Biochemist: The target is a bacterial Clp R domain-containing protein, and the site is a largely hydrophobic patch of helices bordered by glycine-rich loops. Our binder is a nanobody, numbered sequentially rather than by an antibody scheme.

The target sequence is: MTGPEPLRLTEILTTSSAVANYLGQPEVTAGHMLSAIAILRGEMTMESLGRPVSPLVSRIQGGGGAEPRVRELAQRWFARLGGDVGAALDDVQLASFLEELYGLTSET

The starting nanobody is: QVQLVESGGGLVQPGGRLRLSCAASGFTISYFTMQWYRQSPGTERELVAAISADGGSTDYGDSVKGRFTISRDNAKTTVYLEMNSLKPEDTATYYCSARFPFLGYWGRGTQVTVSS

A model of the two together, with the target as the first chain:
Amino acid sequence: MTGPEPLRLTEILTTSSAVANYLGQPEVTAGHMLSAIAILRGEMTMESLGRPVSPLVSRIQGGGGAEPRVRELAQRWFARLGGDVGAALDDVQLASFLEELYGLTSET
Amino acid sequence: QVQLVESGGGLVQPGGRLRLSCAASGFTISYFTMQWYRQSPGTERELVAAISADGGSTDYGDSVKGRFTISRDNAKTTVYLEMNSLKPEDTATYYCSARFPFLGYWGRGTQVTVSS
Repeated sequence: MTGPEPLRLTEILTTSSAVANYLGQPEVTAGHMLSAIAILRGEMTMESLGRPVSPLVSRIQGGGGAEPRVRELAQRWFARLGGDVGAALDDVQLASFLEELYGLTSET
Repeated sequence: QVQLVESGGGLVQPGGRLRLSCAASGFTISYFTMQWYRQSPGTERELVAAISADGGSTDYGDSVKGRFTISRDNAKTTVYLEMNSLKPEDTATYYCSARFPFLGYWGRGTQVTVSS
């Protein structure tokens, strides 16, 4: 265990949406979520993604604003964590989360 | 299983009142913005009311402002819509919605009919 605090699902999801919004992109992708996790771990900054593009209006409405498989991944982990977005992912859970996420990037 | 279930709809006379409830199961609503929408046949869903996760901010559609009140009880995982001074124009199916990035959910709806 190398990080100071475990990441919470709420942090991963909200930061992923912020990354897509910063880049002016209408759907949150697995790449946005990987970047979000890197930002939350202090491994990169939002600014390292480039210049912000014109912000879009809310991207998450009625379940929209994310690629379907990314949304499904988030929903699966929400359920696995007991329906609590405030739940922290331990090291094993985060590793599994990342494996699933990387799987989405290699498929597309 | 994550679910939102509305109740409390029915038939009421103009000027009457109803209280809608939205019960969440399989998740806690404490991080979610909760909303009520309504829809009549042949129209788009319209926002009726919204309440922030902590209950500190509310917003209402212009046509219901002053007549409807949204509230939440996070301990009971339930959201309410208190509807007063009902008009025939309020006749619609009312839907509860829970909003959080990636995790938007809708209930099945409950019918409200205001008939003179």

How do they meet?

Structural biologist: All structures and binding outcomes here are computed, not measured. In the nanobody's CDR3, F100 lies against target T10, L13, T14 and V85, while F102 enters a pocket including target L13, V28, M33 and V70. Binder V2, F27, F32, L103 and Y105 surround target F78.

Biochemist: The first round is G26R/G104L. Does it enhance affinity, reduce it or leave it unchanged?

Structural biologist: It enhances predicted affinity and becomes the current lead. Position 26 in CDR1 only grazes target G82 and G83 either way, and 104 in CDR3 still has no stable partner, so contacts don't explain the gain.

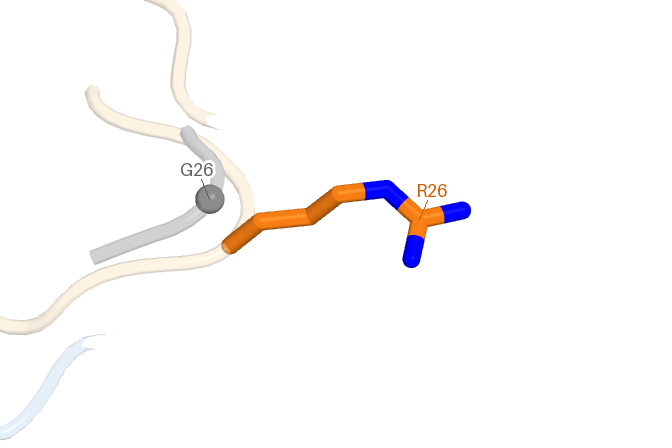
G26R, with the old side chain gray and the new orange; target residues, blue in close-ups, are too distant to appear here. Each close-up shows one of several predicted models, with close polar atoms joined by dashes; the text goes by what most predictions agree on, which may be fewer bonds.

Biochemist: Which binds more tightly, Y31K/Y105G or the current lead?

Structural biologist: The lead, by a wide predicted margin. Y31 rests on target T10, V85 and G86, and Y105 on target F78. The variant cannot be placed reliably. Losing aromatic packing is a plausible cause, but either mutation could be responsible.

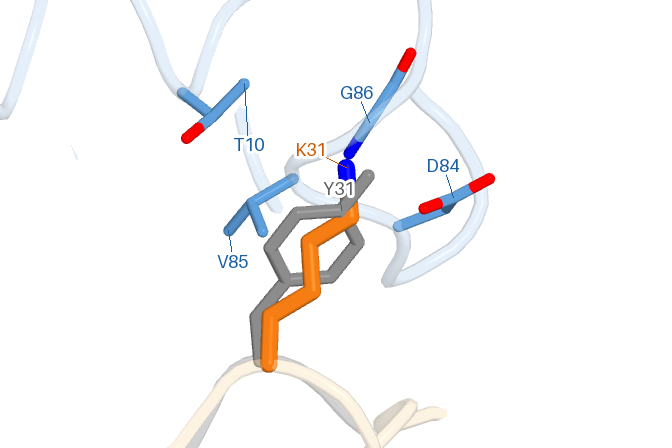
Y31K, overlaid on the earlier design's pose, with target T10, D84, V85 and G86.

Biochemist: Does F100L/F102I make a better or a worse binder?

Structural biologist: A worse one, as modelled. L100 keeps target V85 but loses T10, L13 and T14. I102 holds target L13, V28 and A66 and adds a backbone hydrogen bond to R71, but touches less of the pocket. Both side chains shrink, and this round cannot separate their effects.

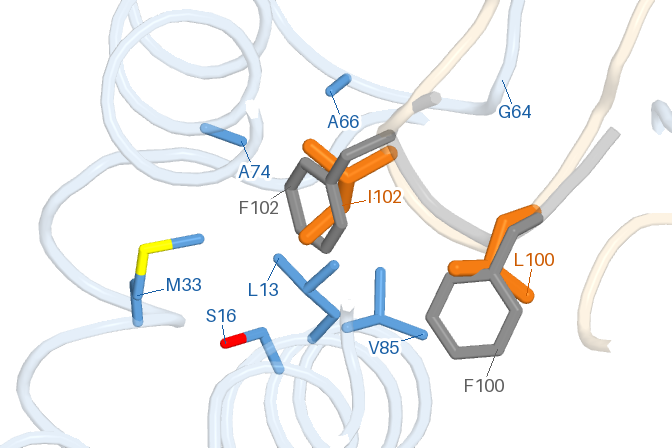
F100L/F102I with target L13, S16, M33, A66 and V85.

Biochemist: If R26K/L103M were built, would it beat the current lead?

Structural biologist: Probably not; it is predicted to fall short. K26 stays peripheral, like the arginine. M103 keeps target F78 but trades L13 and Q75 for V85. Leucine may fit better between these helices, though that mutation isn't isolated.

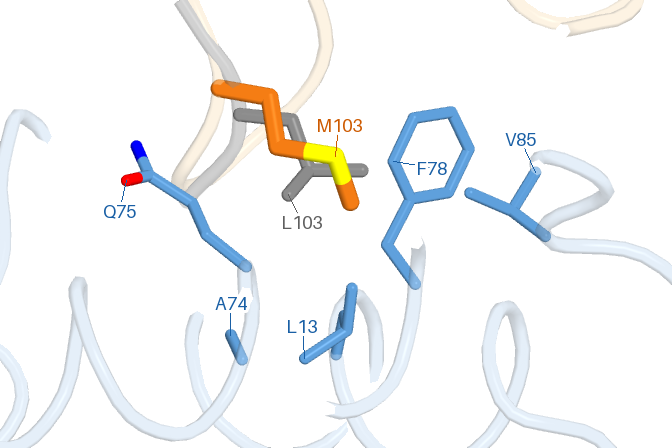
L103M with target L13, Q75, F78 and V85.

Biochemist: How would you categorise F27V/Y31H?

Structural biologist: Strongly affinity-reducing, in the prediction. V27 scarcely reaches target F78 and G83, where phenylalanine sat snugly. H31 keeps only target V85, and binder L103 loses target L13. The smaller CDR1 side chains seem to loosen the packing.

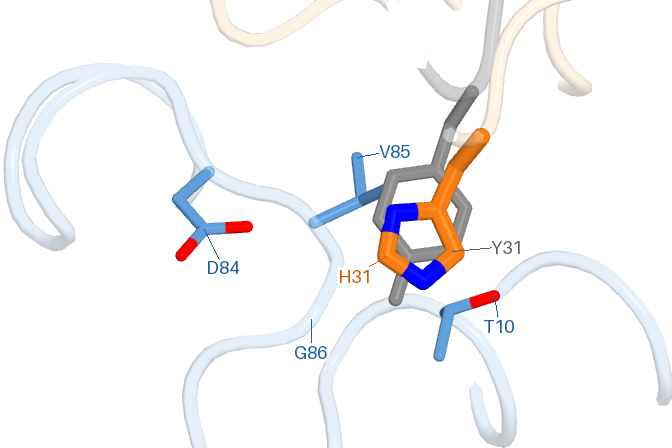
Y31H with target T10, D84, V85 and G86.

Biochemist: Between F27M/L104E and the current lead, which binds more tightly?

Structural biologist: The variant is predicted to, so it becomes the lead. Flexible, hydrophobic M27 preserves the contacts with target F78 and G83, while E104 brushes target G63 where leucine had no steady partner. Such small differences leave the gain unexplained.

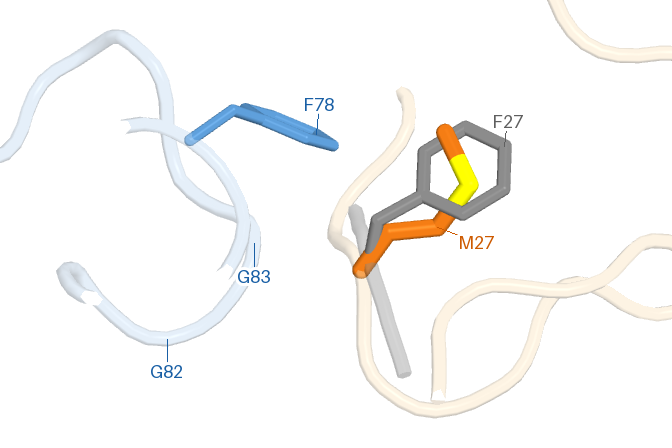
F27M with target F78, G82 and G83.

Biochemist: Is the binder better or worse with M27F/F102W?

Structural biologist: Far worse, by the prediction. W102 loses target S16 but adds G65 and hydrogen bonds to S17 and R71. Meanwhile, position 27 loses target G83, and Y31 loses target T10. I suspect the bulky indole shifts the binder, despite its added contacts.

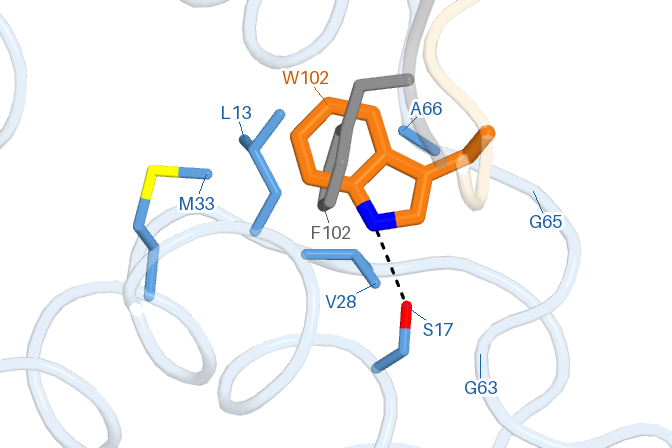
F102W with target L13, S17, V28, M33 and A66.

Biochemist: Would Y31W/L103V, once built, outdo the current lead?

Structural biologist: Probably not; it is expected to fall far short. In the lead, Y31 covers target T10, V85 and G86, and L103 meets target L13, A74, Q75 and F78. Tryptophan might crowd and valine might not reach, but there is no trustworthy variant pose to check.

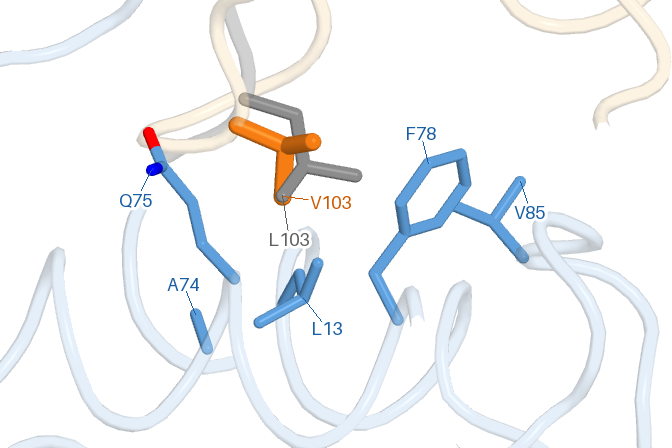
L103V with target L13, A74, Q75 and F78.

Biochemist: Is Y31R alone enhancing, reducing or neutral?

Structural biologist: It reduces computed affinity. Arginine retains target V85 but gives up T10 and G86. This single mutation suggests that tyrosine's flat ring suits the loop surface better than a flexible, charged chain.

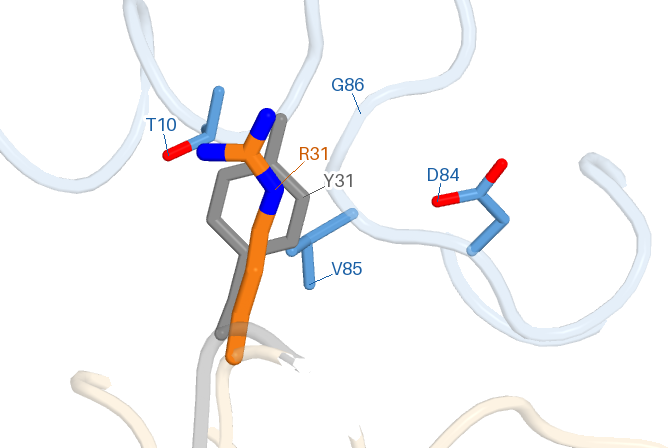
Y31R with target T10, D84, V85 and G86.

Biochemist: Compare F102I alone with the current lead. Which holds tighter?

Structural biologist: The variant, as modelled, and it is the new lead. Isoleucine gives up target S16, M33 and A74, keeps L13, V28, A66 and V70, and forms a backbone-to-backbone hydrogen bond with G64. Binder V2 gains target A79, P101 gains target T14, and E104 makes a backbone hydrogen bond to target Q75, although Y31 loses target T10.

A compact side chain may let the neighbours settle. It also points to F100L as the earlier pair's liability, albeit on a different background.

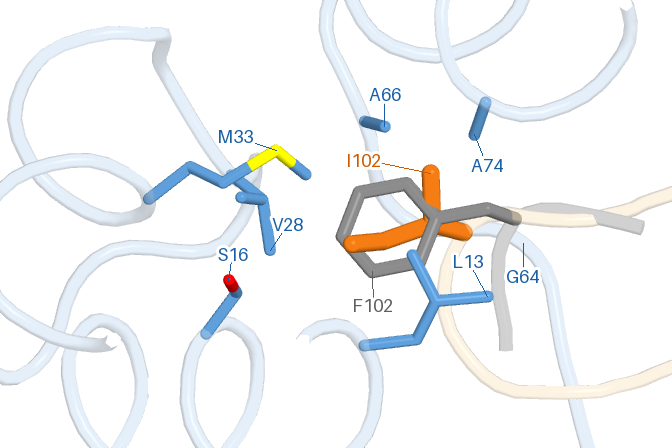
F102I with target L13, V28, M33, G64 and A66.

Biochemist: Does R99Y improve or worsen the binder?

Structural biologist: Neither; predicted binding stays comparable, and the lead stands. Arginine skims target G63, whereas tyrosine leans on Q61. I102 loses its hydrogen bond to target G64, so the changes either offset each other or matter little.

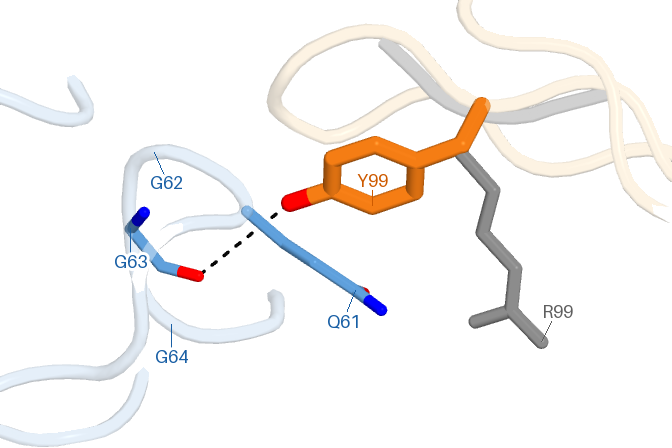
R99Y with target Q61, G62, G63 and G64.

Biochemist: Suppose M27F/P101F were made. Would it beat the current lead?

Structural biologist: Probably not; its modelled binding is weaker. F27 keeps methionine's partners, and F101 extends from target T14 to S17. I102 gains target A74 but loses the G64 bond. Proline's restraint on CDR3 may be worth more than extra packing, though M27F could contribute.

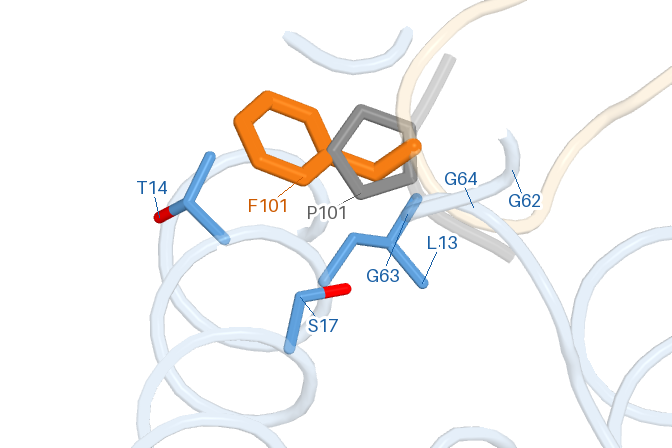
P101F with target L13, T14, S17 and G64.

Biochemist: Which category does R99G/F100L fall into?

Structural biologist: Affinity-reducing, with a large predicted drop. Position 99 remains marginal, while L100 again loses target T10, L13 and T14. M27 also loses target G83, and I102 target V70. Leucine apparently cannot span the surface the ring covers, and glycine may slacken the loop too.

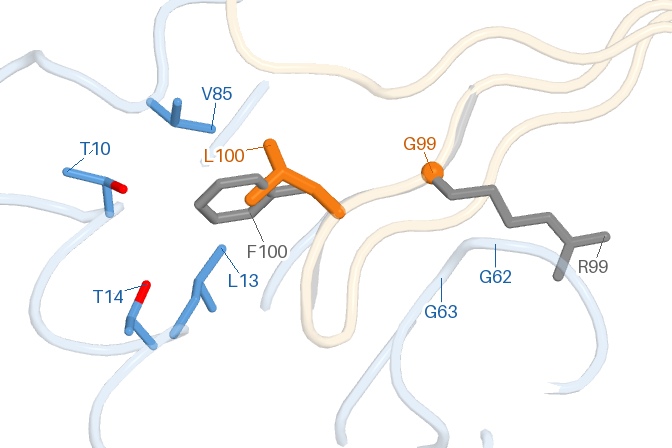
R99G/F100L with target T10, L13, T14, G63 and V85.

Biochemist: Which is the tighter binder, F32H/F100Y or the current lead?

Structural biologist: Neither; they look equivalent in the prediction, so the lead stays. Y100 keeps phenylalanine's contacts and adds a hydrogen bond to target T10. H32 keeps target F78 but loses V85. Tyrosine seems acceptable at 100, although a gain and a loss could be cancelling.

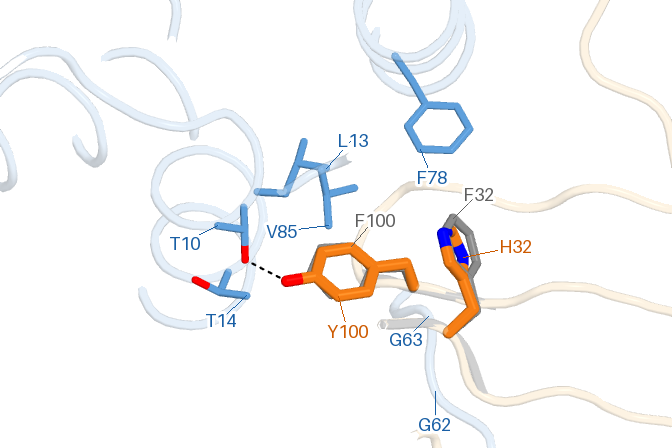
F32H/F100Y with target T10, L13, T14, F78 and V85.

Biochemist: Does R99T give a better or a worse binder?

Structural biologist: Computed binding is comparable, and R99 is retained. Threonine loses arginine's glancing contact with target G63, and the bond between I102 and target G64 disappears again. Neither interaction looks essential.

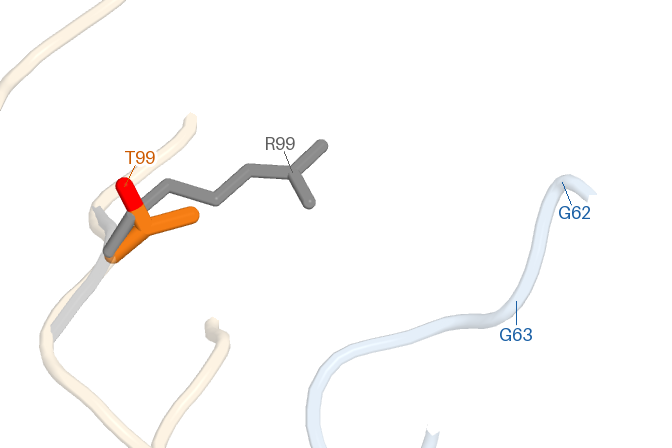
R99T with target G62 and G63.

Biochemist: Would a T28G/I102W variant outperform the current lead?

Structural biologist: Probably not; it is predicted to trail badly. G28 keeps the backbone-to-backbone hydrogen bond with target G83 but loses threonine's additional bond there. W102 adds target M33, G65, R71 and A74, and swaps the G64 bond for one to R71. Tryptophan again touches more in a losing design, which suggests excess bulk, though it never appears alone.

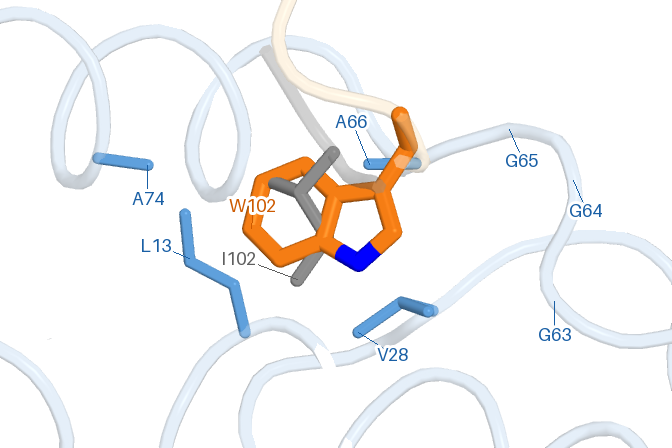
I102W with target L13, V28, G64, A66 and A74.

Biochemist: How does F32W/P101A classify for affinity?

Structural biologist: Sharply reducing, as computed. W32 retains target F78 and V85. A101 exchanges target T14 for L13 and takes over the backbone bond to target G64 from I102. Contacts hardly explain such a drop; crowding at 32 or a floppier CDR3 might.

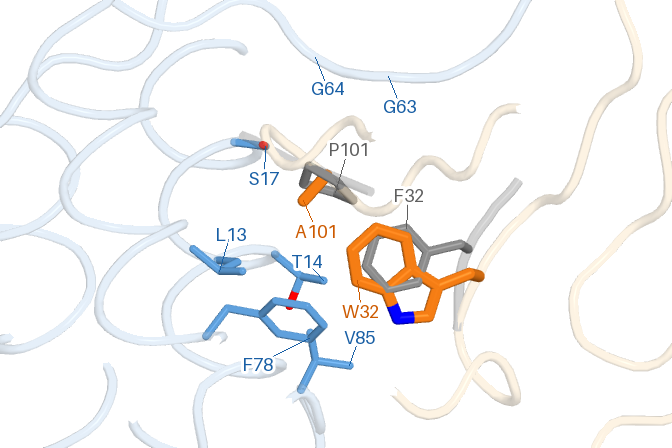
F32W/P101A with target L13, T14, G64, F78 and V85.

Biochemist: Set M27E/L103I against the current lead. Which binds more tightly?

Structural biologist: The lead, by a large modelled margin. I103 keeps leucine's partners, but E27 lets go of target F78 and G83. T28 loses its backbone pairing with target G83, V2 loses target A79, and Y31 target G86. A charge beside that hydrophobic surface plausibly unseats CDR1, though L103I may share the blame.

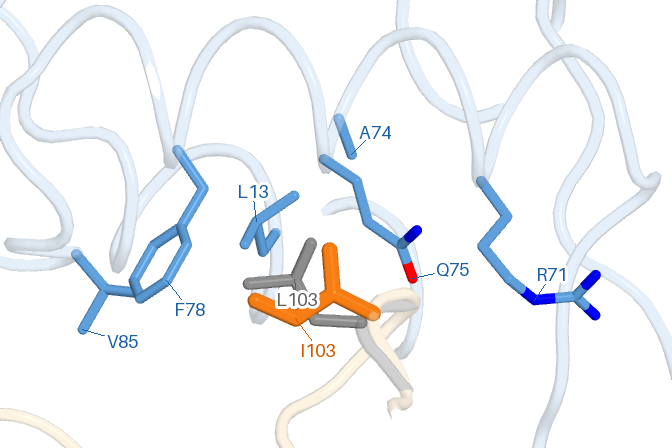
L103I with target L13, A74, Q75 and F78.

Biochemist: Which design comes out best overall?

Structural biologist: The one carrying G26R/F27M/F102I/G104E. It is predicted to bind far better than the start, with a confidently modelled interface.

Its sequence is: QVQLVESGGGLVQPGGRLRLSCAASRMTISYFTMQWYRQSPGTERELVAAISADGGSTDYGDSVKGRFTISRDNAKTTVYLEMNSLKPEDTATYYCSARFPILEYWGRGTQVTVSS

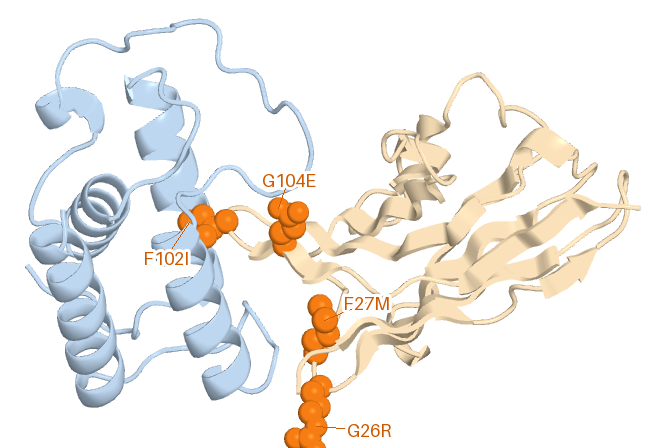
The final complex, with the target pale blue, the binder pale orange and side chains that differ from the start as orange spheres.

Biochemist: So what does this target want from a binder?

Structural biologist: The predictions favor hydrophobic side chains of well-matched size. In CDR3, that means phenylalanine, or perhaps tyrosine, at 100 across target T10, L13, T14 and V85, followed by proline at 101. Compact isoleucine at 102 suits the pocket, and leucine at 103 bridges target L13 and F78.

In CDR1, they favor methionine at 27 and phenylalanine at 32 against target F78, threonine at 28 bonding to target G83, and tyrosine at 31 over target V85 and G86. Position 99 tolerates tyrosine or threonine, while R26 and E104 arrive in improving pairs without clear individual credit.

They disfavor arginine at 31 and, on the evidence of paired mutations, leucine at 100, tryptophan at 102, valine or glutamate at 27, and replacing P101 or L103. Extra contacts alone are a poor guide to predicted affinity.